# Shaping a minibinder against a cupin domain-containing protein

Our target is a bacterial cupin domain-containing protein.

Target sequence: MRRPGRHESRPCSPSLSTRKIARPTARGSSAMTKMQTKAPAKAKPSAKSKAKAPTYAIETRKTAPQIKGRRAFFKYQDLGVEAASGGAMRAIVTSATKGMSKETGWHYHVCESQFLYMIKGWVDLEMADGTRHRVKAGQTMFIPGGLPHNEIATSDVFELIEVCVPSNMGTVPCDPPAGR

Starting binder: MPASFTPADRAAVRGIRRLMREAGVSRRLQRIADAAIVNPRFPLSDALDHALSLVELGRRRQRARRAR

Structure prediction before any mutation:
């Protein structure tokens, strides 16, 4: 069974895809984000970290290179922003023809900012203040890091641009806001 | 620190907090990352790996400024 509607900023190996585990000390669990269950702070970074001045990127939405995504029915296209910005920003096009099969559950992102522009279709969200919103074609949505929200439905066919600052966006489950 | 963290977990968390500060990760983003680290519903290894990615970005920005 596939899990639609999940925001994932890194095209990392699928082996990291389960994130239901609550307690880190029970490290045998495989519910991580399909990311590593690895020890921290060890100098995993090779000496290959090379500083570069930021540059520009120009892409055409319909022909931008497709990248590997987590869901077979979603298409993901790279707009070149992560590489050009040295990781300061990521921008992708996400599109679908069968939408999202169930809500994402309440979560927030470990990032500074997430910004979406809806090109086609719609997505329904529930926000921390208890309100529900349909973001439809022509509309934008800004979500700061740390703000709880829940994507509850999409149209079958949709297309959006997602921008994340910085490029790697952690997704952390949380309880619904107090008073719900 | 959650009481369930082992001594190694606590040392890793202290280390990553220090690295985020030194790499110039914003205080706001440090607080959000720390909340993920202590969140029992989120695997510690995933939280630490993400924090390392923030550290690496901060280090790259610092190196780029020096190489100018």
């Amino acid at each position: 069974m596939r899990r639609p509607g999940r925001h994932e900023s890194r095209p990392c190996s699928p082996s990291l895809s389960t994130r239901k585990i609550a307690r880190p000390t029970a490290r045998g669990s495989s519910a991580m984000t399909k990311m590593q269950t690895k020890a921290p702070a060890k100098a995993k970074p090779s000496a290959k970290s090379k500083a570069k001045a930021p540059t520009y990127a120009i892409e055409t939405r319909k022909t931008a290179p497709q990248i590997k995504g987590r869901r077979a029915f979603f298409k993901y296209q790279d707009l070149g922003v992560e590489a050009a910005s040295g990781g300061a920003m990521r921008a992708i096009v996400t599109s679908a023809t069968k939408g999202m099969s169930k809500e994402t559950g309440w979560h927030y992102h470990v990032c500074e900012s997430q910004f979406l522009y809806m090109i086609k279709g719609w997505v329904d969200l529930e926000m921390a203040d208890g309100t529900r919103h349909r973001v439809k074609a022509g509309q934008t949505m800004f979500i700061p890091g740390g703000l709880p929200h829940n994507e509850i439905a999409t149209s079958d066919v949709f297309e959006l641009i997602e921008v994340c600052v910085p490029s790697n966006m952690g997704t952390v489950p949380c309880d619904p806001p107090a008073g719900r | 620190m959650p009481a369930s963290f082992t001594p190694a977990d606590r040392a890793a968390v202290r280390g990553i907090r220090r690295l985020m500060r030194e790499a110039g990760v914003s205080r706001r983003l440090q607080r959000i990352a720390d909340a993920a680290i202590v969140n029992p519903r989120f695997p510690l290894s995933d939280a630490l790996d993400h924090a390392l990615s923030l550290v690496e970005l901060g280090r790259r920005r610092q190196r780029a400024r020096r190489a100018r």

Every structure and outcome here is a model's prediction, and none has been tested experimentally.

## Round 1: D9->F

We begin in the binder's helix 1, where D9 has no lasting contact with the target. As for D9->F, the binder ends up binding far worse in the prediction. The model can no longer place it reliably. Contacts don't explain this, though losing the charge may disturb the binder's own fold.

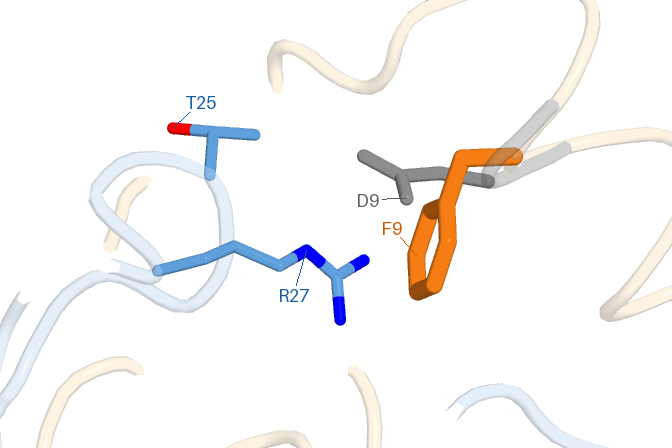
D9->F on the earlier pose, with the old side chain gray, the new one orange, and target T25 and R27 blue. Only one of the repeated predictions is pictured each time, with dashes for its possible hydrogen bonds; the text counts only contacts that most of the models share.

## Round 2: A35->S and S45->D

A35, in helix 2, grazes target Y108, and S45, in helix 3, grazes target R27. The predicted consequence of A35->S with S45->D is strengthened binding, so this becomes the running best.

S35 hydrogen-bonds to target Y108, while D45 has no steady partner. The pose shifts, and binder H50 loses its hydrogen bond to the target's V110 backbone. The new hydroxyl plausibly helps, but we cannot separate the two mutations.

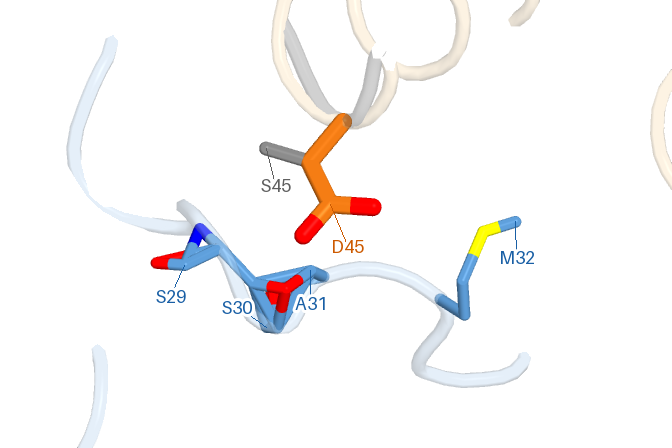
S45->D on the new pose, with target S29, S30, A31 and M32.

## Round 3: L29->E

L29, in helix 2, nestles against target V110, C111, E112 and P166. By the model's reckoning, the L29->E variant is a far weaker binder than the running best. No convincing arrangement emerges. A carboxylate probably suits neither this largely nonpolar patch nor the negative charge of target E112.

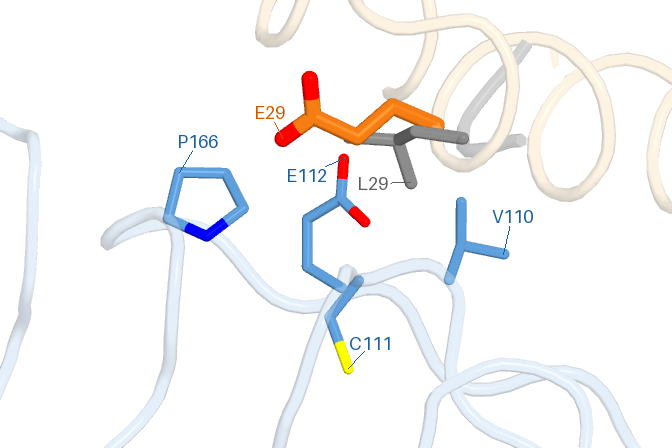
L29->E on the earlier pose, with target V110, C111, E112 and P166.

## Round 4: A12->H

Back in helix 1, A12 sits outside the interface. We evaluate A12->H, which neither helps nor hurts predicted binding. The pose shifts, but histidine finds no partner either, which probably explains the tie. We keep alanine.

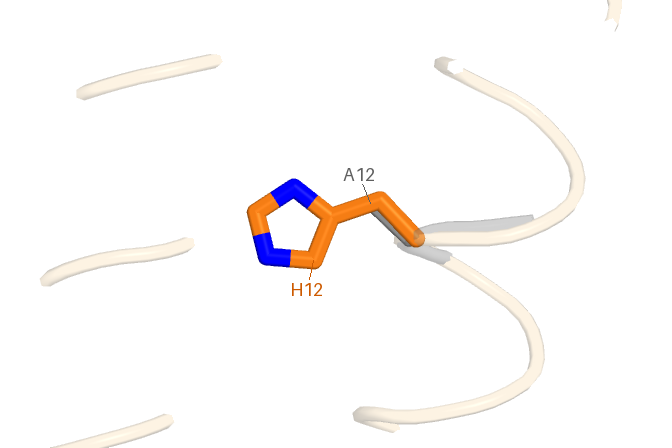
A12->H, with no target residue near enough to draw.

## Round 5: R28->L

R28, in helix 2, forms a salt bridge with target E112 and hydrogen-bonds to the backbone of target E112 and G145. With R28->L, the binder ends up with far worse predicted binding.

Leucine holds on to nothing. In the shifted pose, binder N39 gains a hydrogen bond to the target's P173 backbone, and binder L57 leaves target N168. The likely problem is that leucine offers neither arginine's charge nor its hydrogen-bond donors.

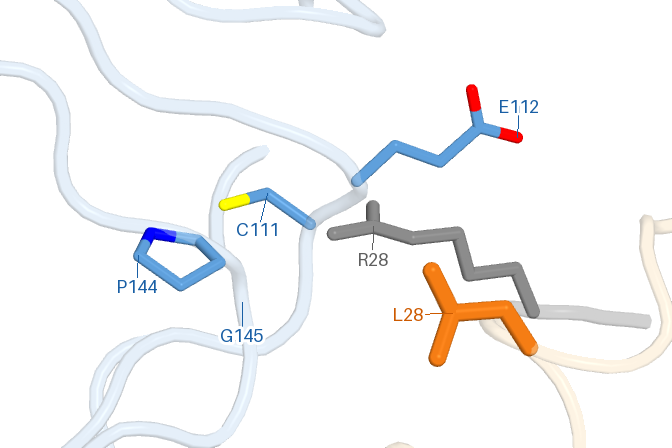
R28->L, with target C111, E112, P144 and G145.

## Round 6: D45->E

We return to D45 in helix 3, which lacks a steady target partner. The computed consequence of D45->E is preserved binding. Although the pose shifts, the longer acid also stays unengaged, so the extra reach seems unimportant. D45 stays.

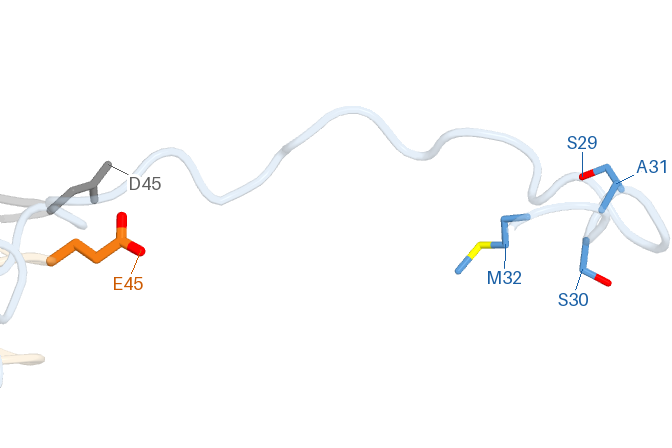
D45->E, with target S29, S30, A31 and M32.

## Round 7: V38->T

V38, in helix 2, makes no persistent target contact. By the model's reckoning, V38->T gives about as good a binder as the running best. The pose adjusts, and threonine likewise stays clear of the target. Its similar branched shape probably makes it an easy substitute, but we keep valine.

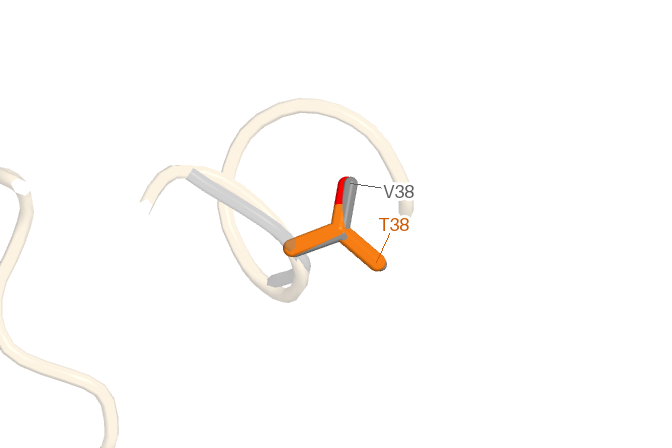
V38->T, with no target residue within drawing range.

## Round 8: F42->Y

F42, in the loop between helices 2 and 3, rests on target V172 and P173. We evaluate F42->Y, which helps predicted binding, and we carry it forward.

Tyrosine rests on the same residues, but the binder adopts a different pose. Keeping the ring while adding a hydroxyl may suit a partly exposed site, though the contacts alone don't explain the gain.

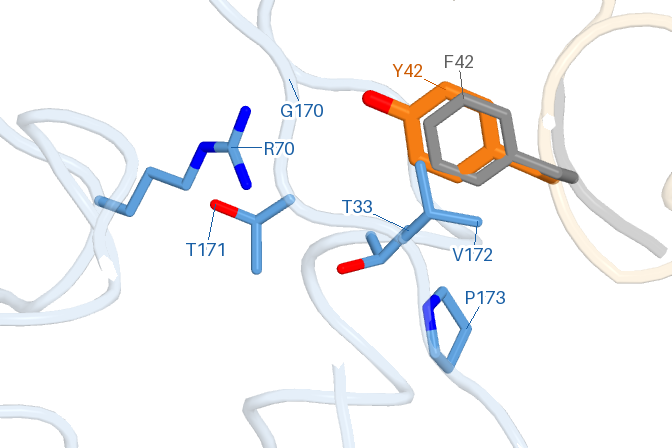
F42->Y on the new pose, with target residues including T171, V172 and P173.

## Round 9: R41->W

Next door, R41 began with a salt bridge to target D175, but has no stable contact in the running best. As for R41->W, the binder is expected to end up binding worse.

Tryptophan leans on target R19 and K20, while the pose shifts and binder L57 loses target A88. Notice that a new contact need not help: this bulky ring may draw the binder out of a better position.

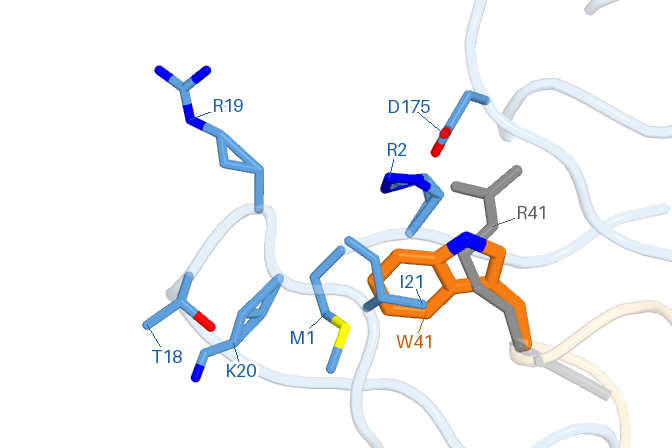
R41->W on the new pose, with target residues including R19, K20 and D175.

## Round 10: I32->S

I32, in helix 2, fits against target Y108, V110, G145 and G146. The modelled consequence of I32->S is weakened binding.

Serine only skims those residues. The shifted binder gains hydrogen bonds from its A36 backbone to target Y108 and from its H50 to target N168, while its L57 trades target A88 for E112. Apparently these cannot replace isoleucine's nonpolar bulk.

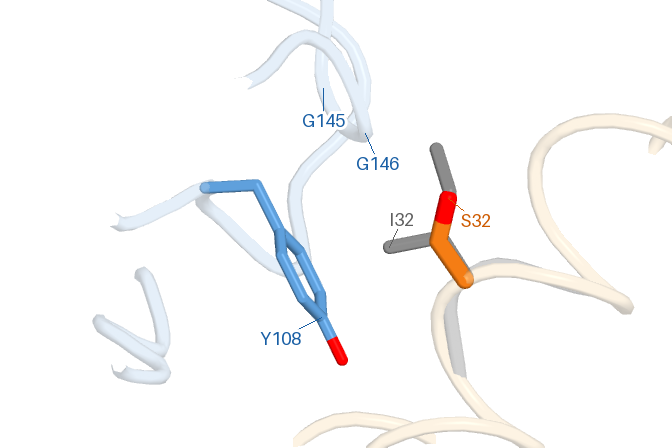
I32->S on the new pose, with target Y108, G145 and G146.

## Round 11: R60->P

R60, in helix 3, hydrogen-bonds to the target's G86 backbone and lies against target A88. The model reckons the R60->P variant a weaker binder than the running best. Proline keeps neither contact, and the pose changes. It cannot donate a hydrogen bond and tends to disrupt helices, so either property could be responsible.

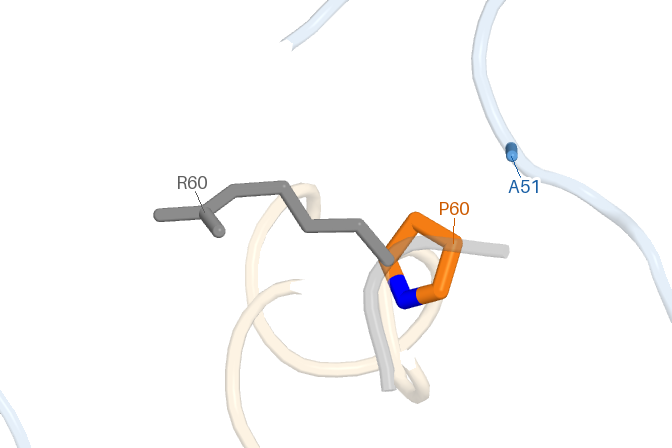
R60->P on the new pose, with target A51.

## Round 12: H50->D

H50, also in helix 3, sits against target V110 and G170. When we evaluate H50->D, it helps computed binding and becomes the running best.

Aspartate still touches target V110 and adds a hydrogen bond to target N168. As the pose shifts, the binder's A36 backbone hydrogen-bonds to target Y108, and its N39 settles on target V172. A short acceptor probably suits the asparagine's amide, although the repositioning may contribute too.

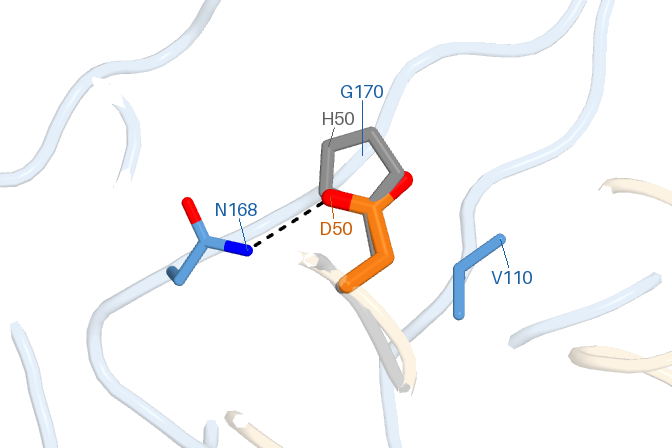
H50->D on the new pose, with target V110, N168 and G170.

## Round 13: L54->M and E56->Y

Along helix 3, L54 touches target C111 and P166, while E56 has no regular partner. With L54->M and E56->Y, the modelled binder ends up binding about as well as before.

M54 meets target V110 and C111, and Y56 brushes target K48. In the shifted pose, binder A36 leaves target V172, and binder S53 loses its hydrogen bond to target N168. Gains and losses may cancel, and we keep neither mutation.

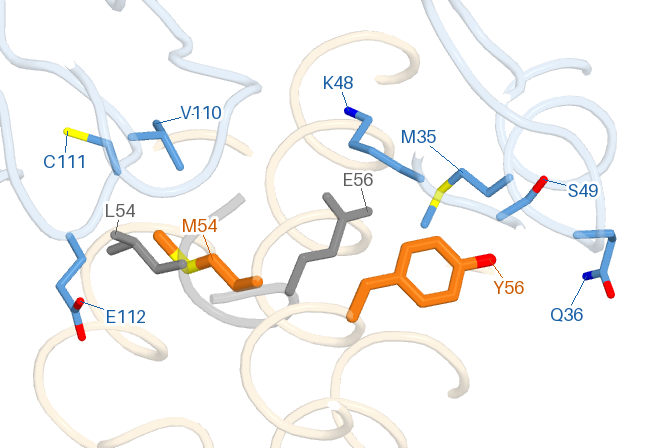
L54->M and E56->Y, with target residues including K48, V110 and C111.

## Round 14: R41->M and S53->Y

The binder's loop residue R41 now lies along target P173 and C174 and forms a salt bridge with target D175. In helix 3, S53 touches and hydrogen-bonds to target N168. The predicted consequence of R41->M with S53->Y is greatly weakened binding.

The model finds no trustworthy placement. Methionine cannot form the salt bridge, and tyrosine may crowd serine's spot, but we cannot tell which matters more.

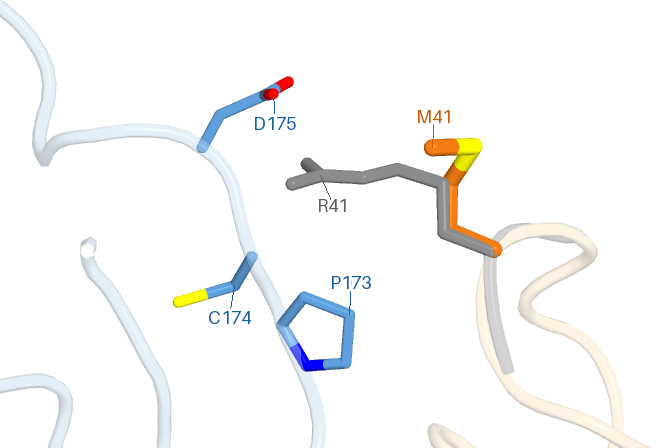
R41->M on the earlier pose, with target P173, C174 and D175.

## Round 15: N39->H and D49->S

N39, in the binder's loop, touches target V172 and hydrogen-bonds to the target's P173 backbone. D49, in helix 3, just reaches target N168. By the model's reckoning, N39->H with D49->S binds about as well as the running best.

Histidine keeps asparagine's contacts and also presses on target P173, while S49 remains marginal. The pose shifts, costing binder A36 its contacts with target Y108 and V172. It looks like an even exchange, so we keep the running best.

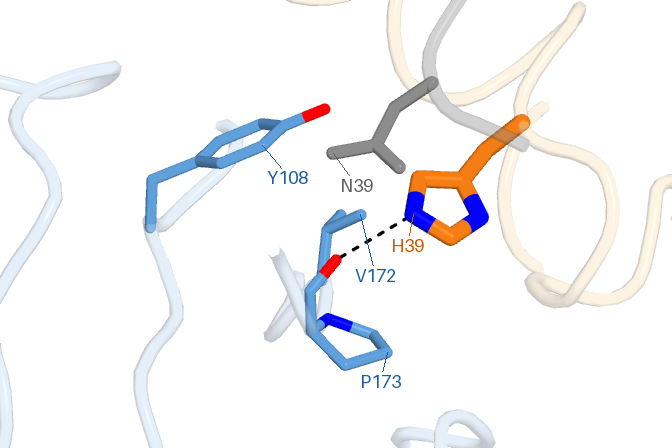
N39->H, with target Y108, V172 and P173.

## Round 16: A36->M and L52->V

A36, in helix 2, tucks against target V172, and its backbone hydrogen-bonds to target Y108. L52, in helix 3, has no consistent target contact. We evaluate A36->M with L52->V, which badly hurts predicted binding.

M36 touches target V110 and V172 without that hydrogen bond, and V52 grazes target K44. Binder S53 gains target P166, but binder I32 loses target G145, and binder N39 loses target V172 and P173. Methionine may be wedging the surfaces apart, though we cannot clear L52->V of blame. We keep neither.

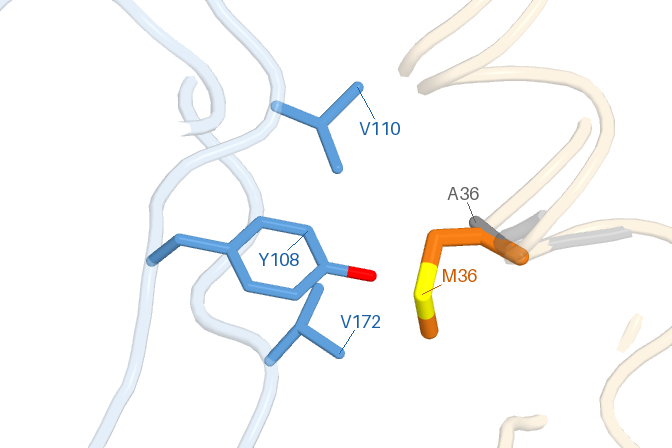
A36->M on the new pose, with target Y108, V110 and V172.

## The overall best design

The best design comes from round 12 and carries A35->S, F42->Y, S45->D and H50->D. It is predicted to bind far better than the start, with a confidently modelled interface.

Final binder: MPASFTPADRAAVRGIRRLMREAGVSRRLQRIADSAIVNPRYPLDDALDDALSLVELGRRRQRARRAR

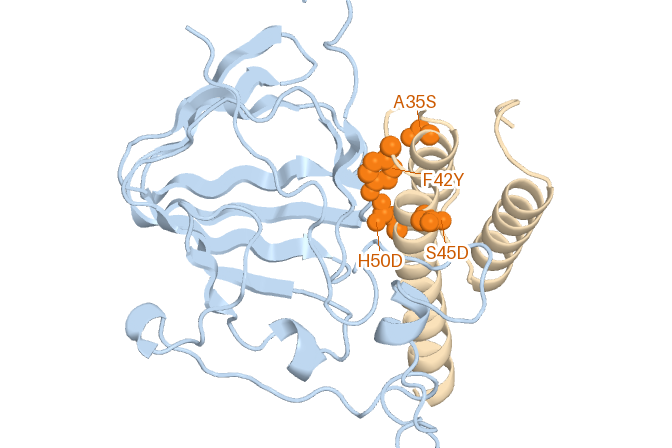
The final complex, with the target pale blue, the binder pale orange, and side chains that differ from the start as orange spheres.

## What this target wants

So what should we take away? The predictions favor a nonpolar center: binder I32 against target Y108, V110, G145 and G146, and binder L29, L54 and L57 across target C111, E112, V165 and P166. Beside target V172, they favor tyrosine at binder position 42 and probably a small residue at 36.

Around that center, the favored design has short hydrogen-bonding groups: S35 for target Y108, N39 for the target's P173 backbone, and D50 and S53 for target N168. Its R28 and R60 reach the target backbone at G145 and G86, while its R41 and R61 pair with target D175 and E112.

In the binder, the predictions argue against an acid at 29, a small polar residue at 32, leucine at 28, proline at 60, tryptophan at 41 and phenylalanine at 9. Bulk at 36 or 53 is suspect too, although that evidence comes only from paired mutations.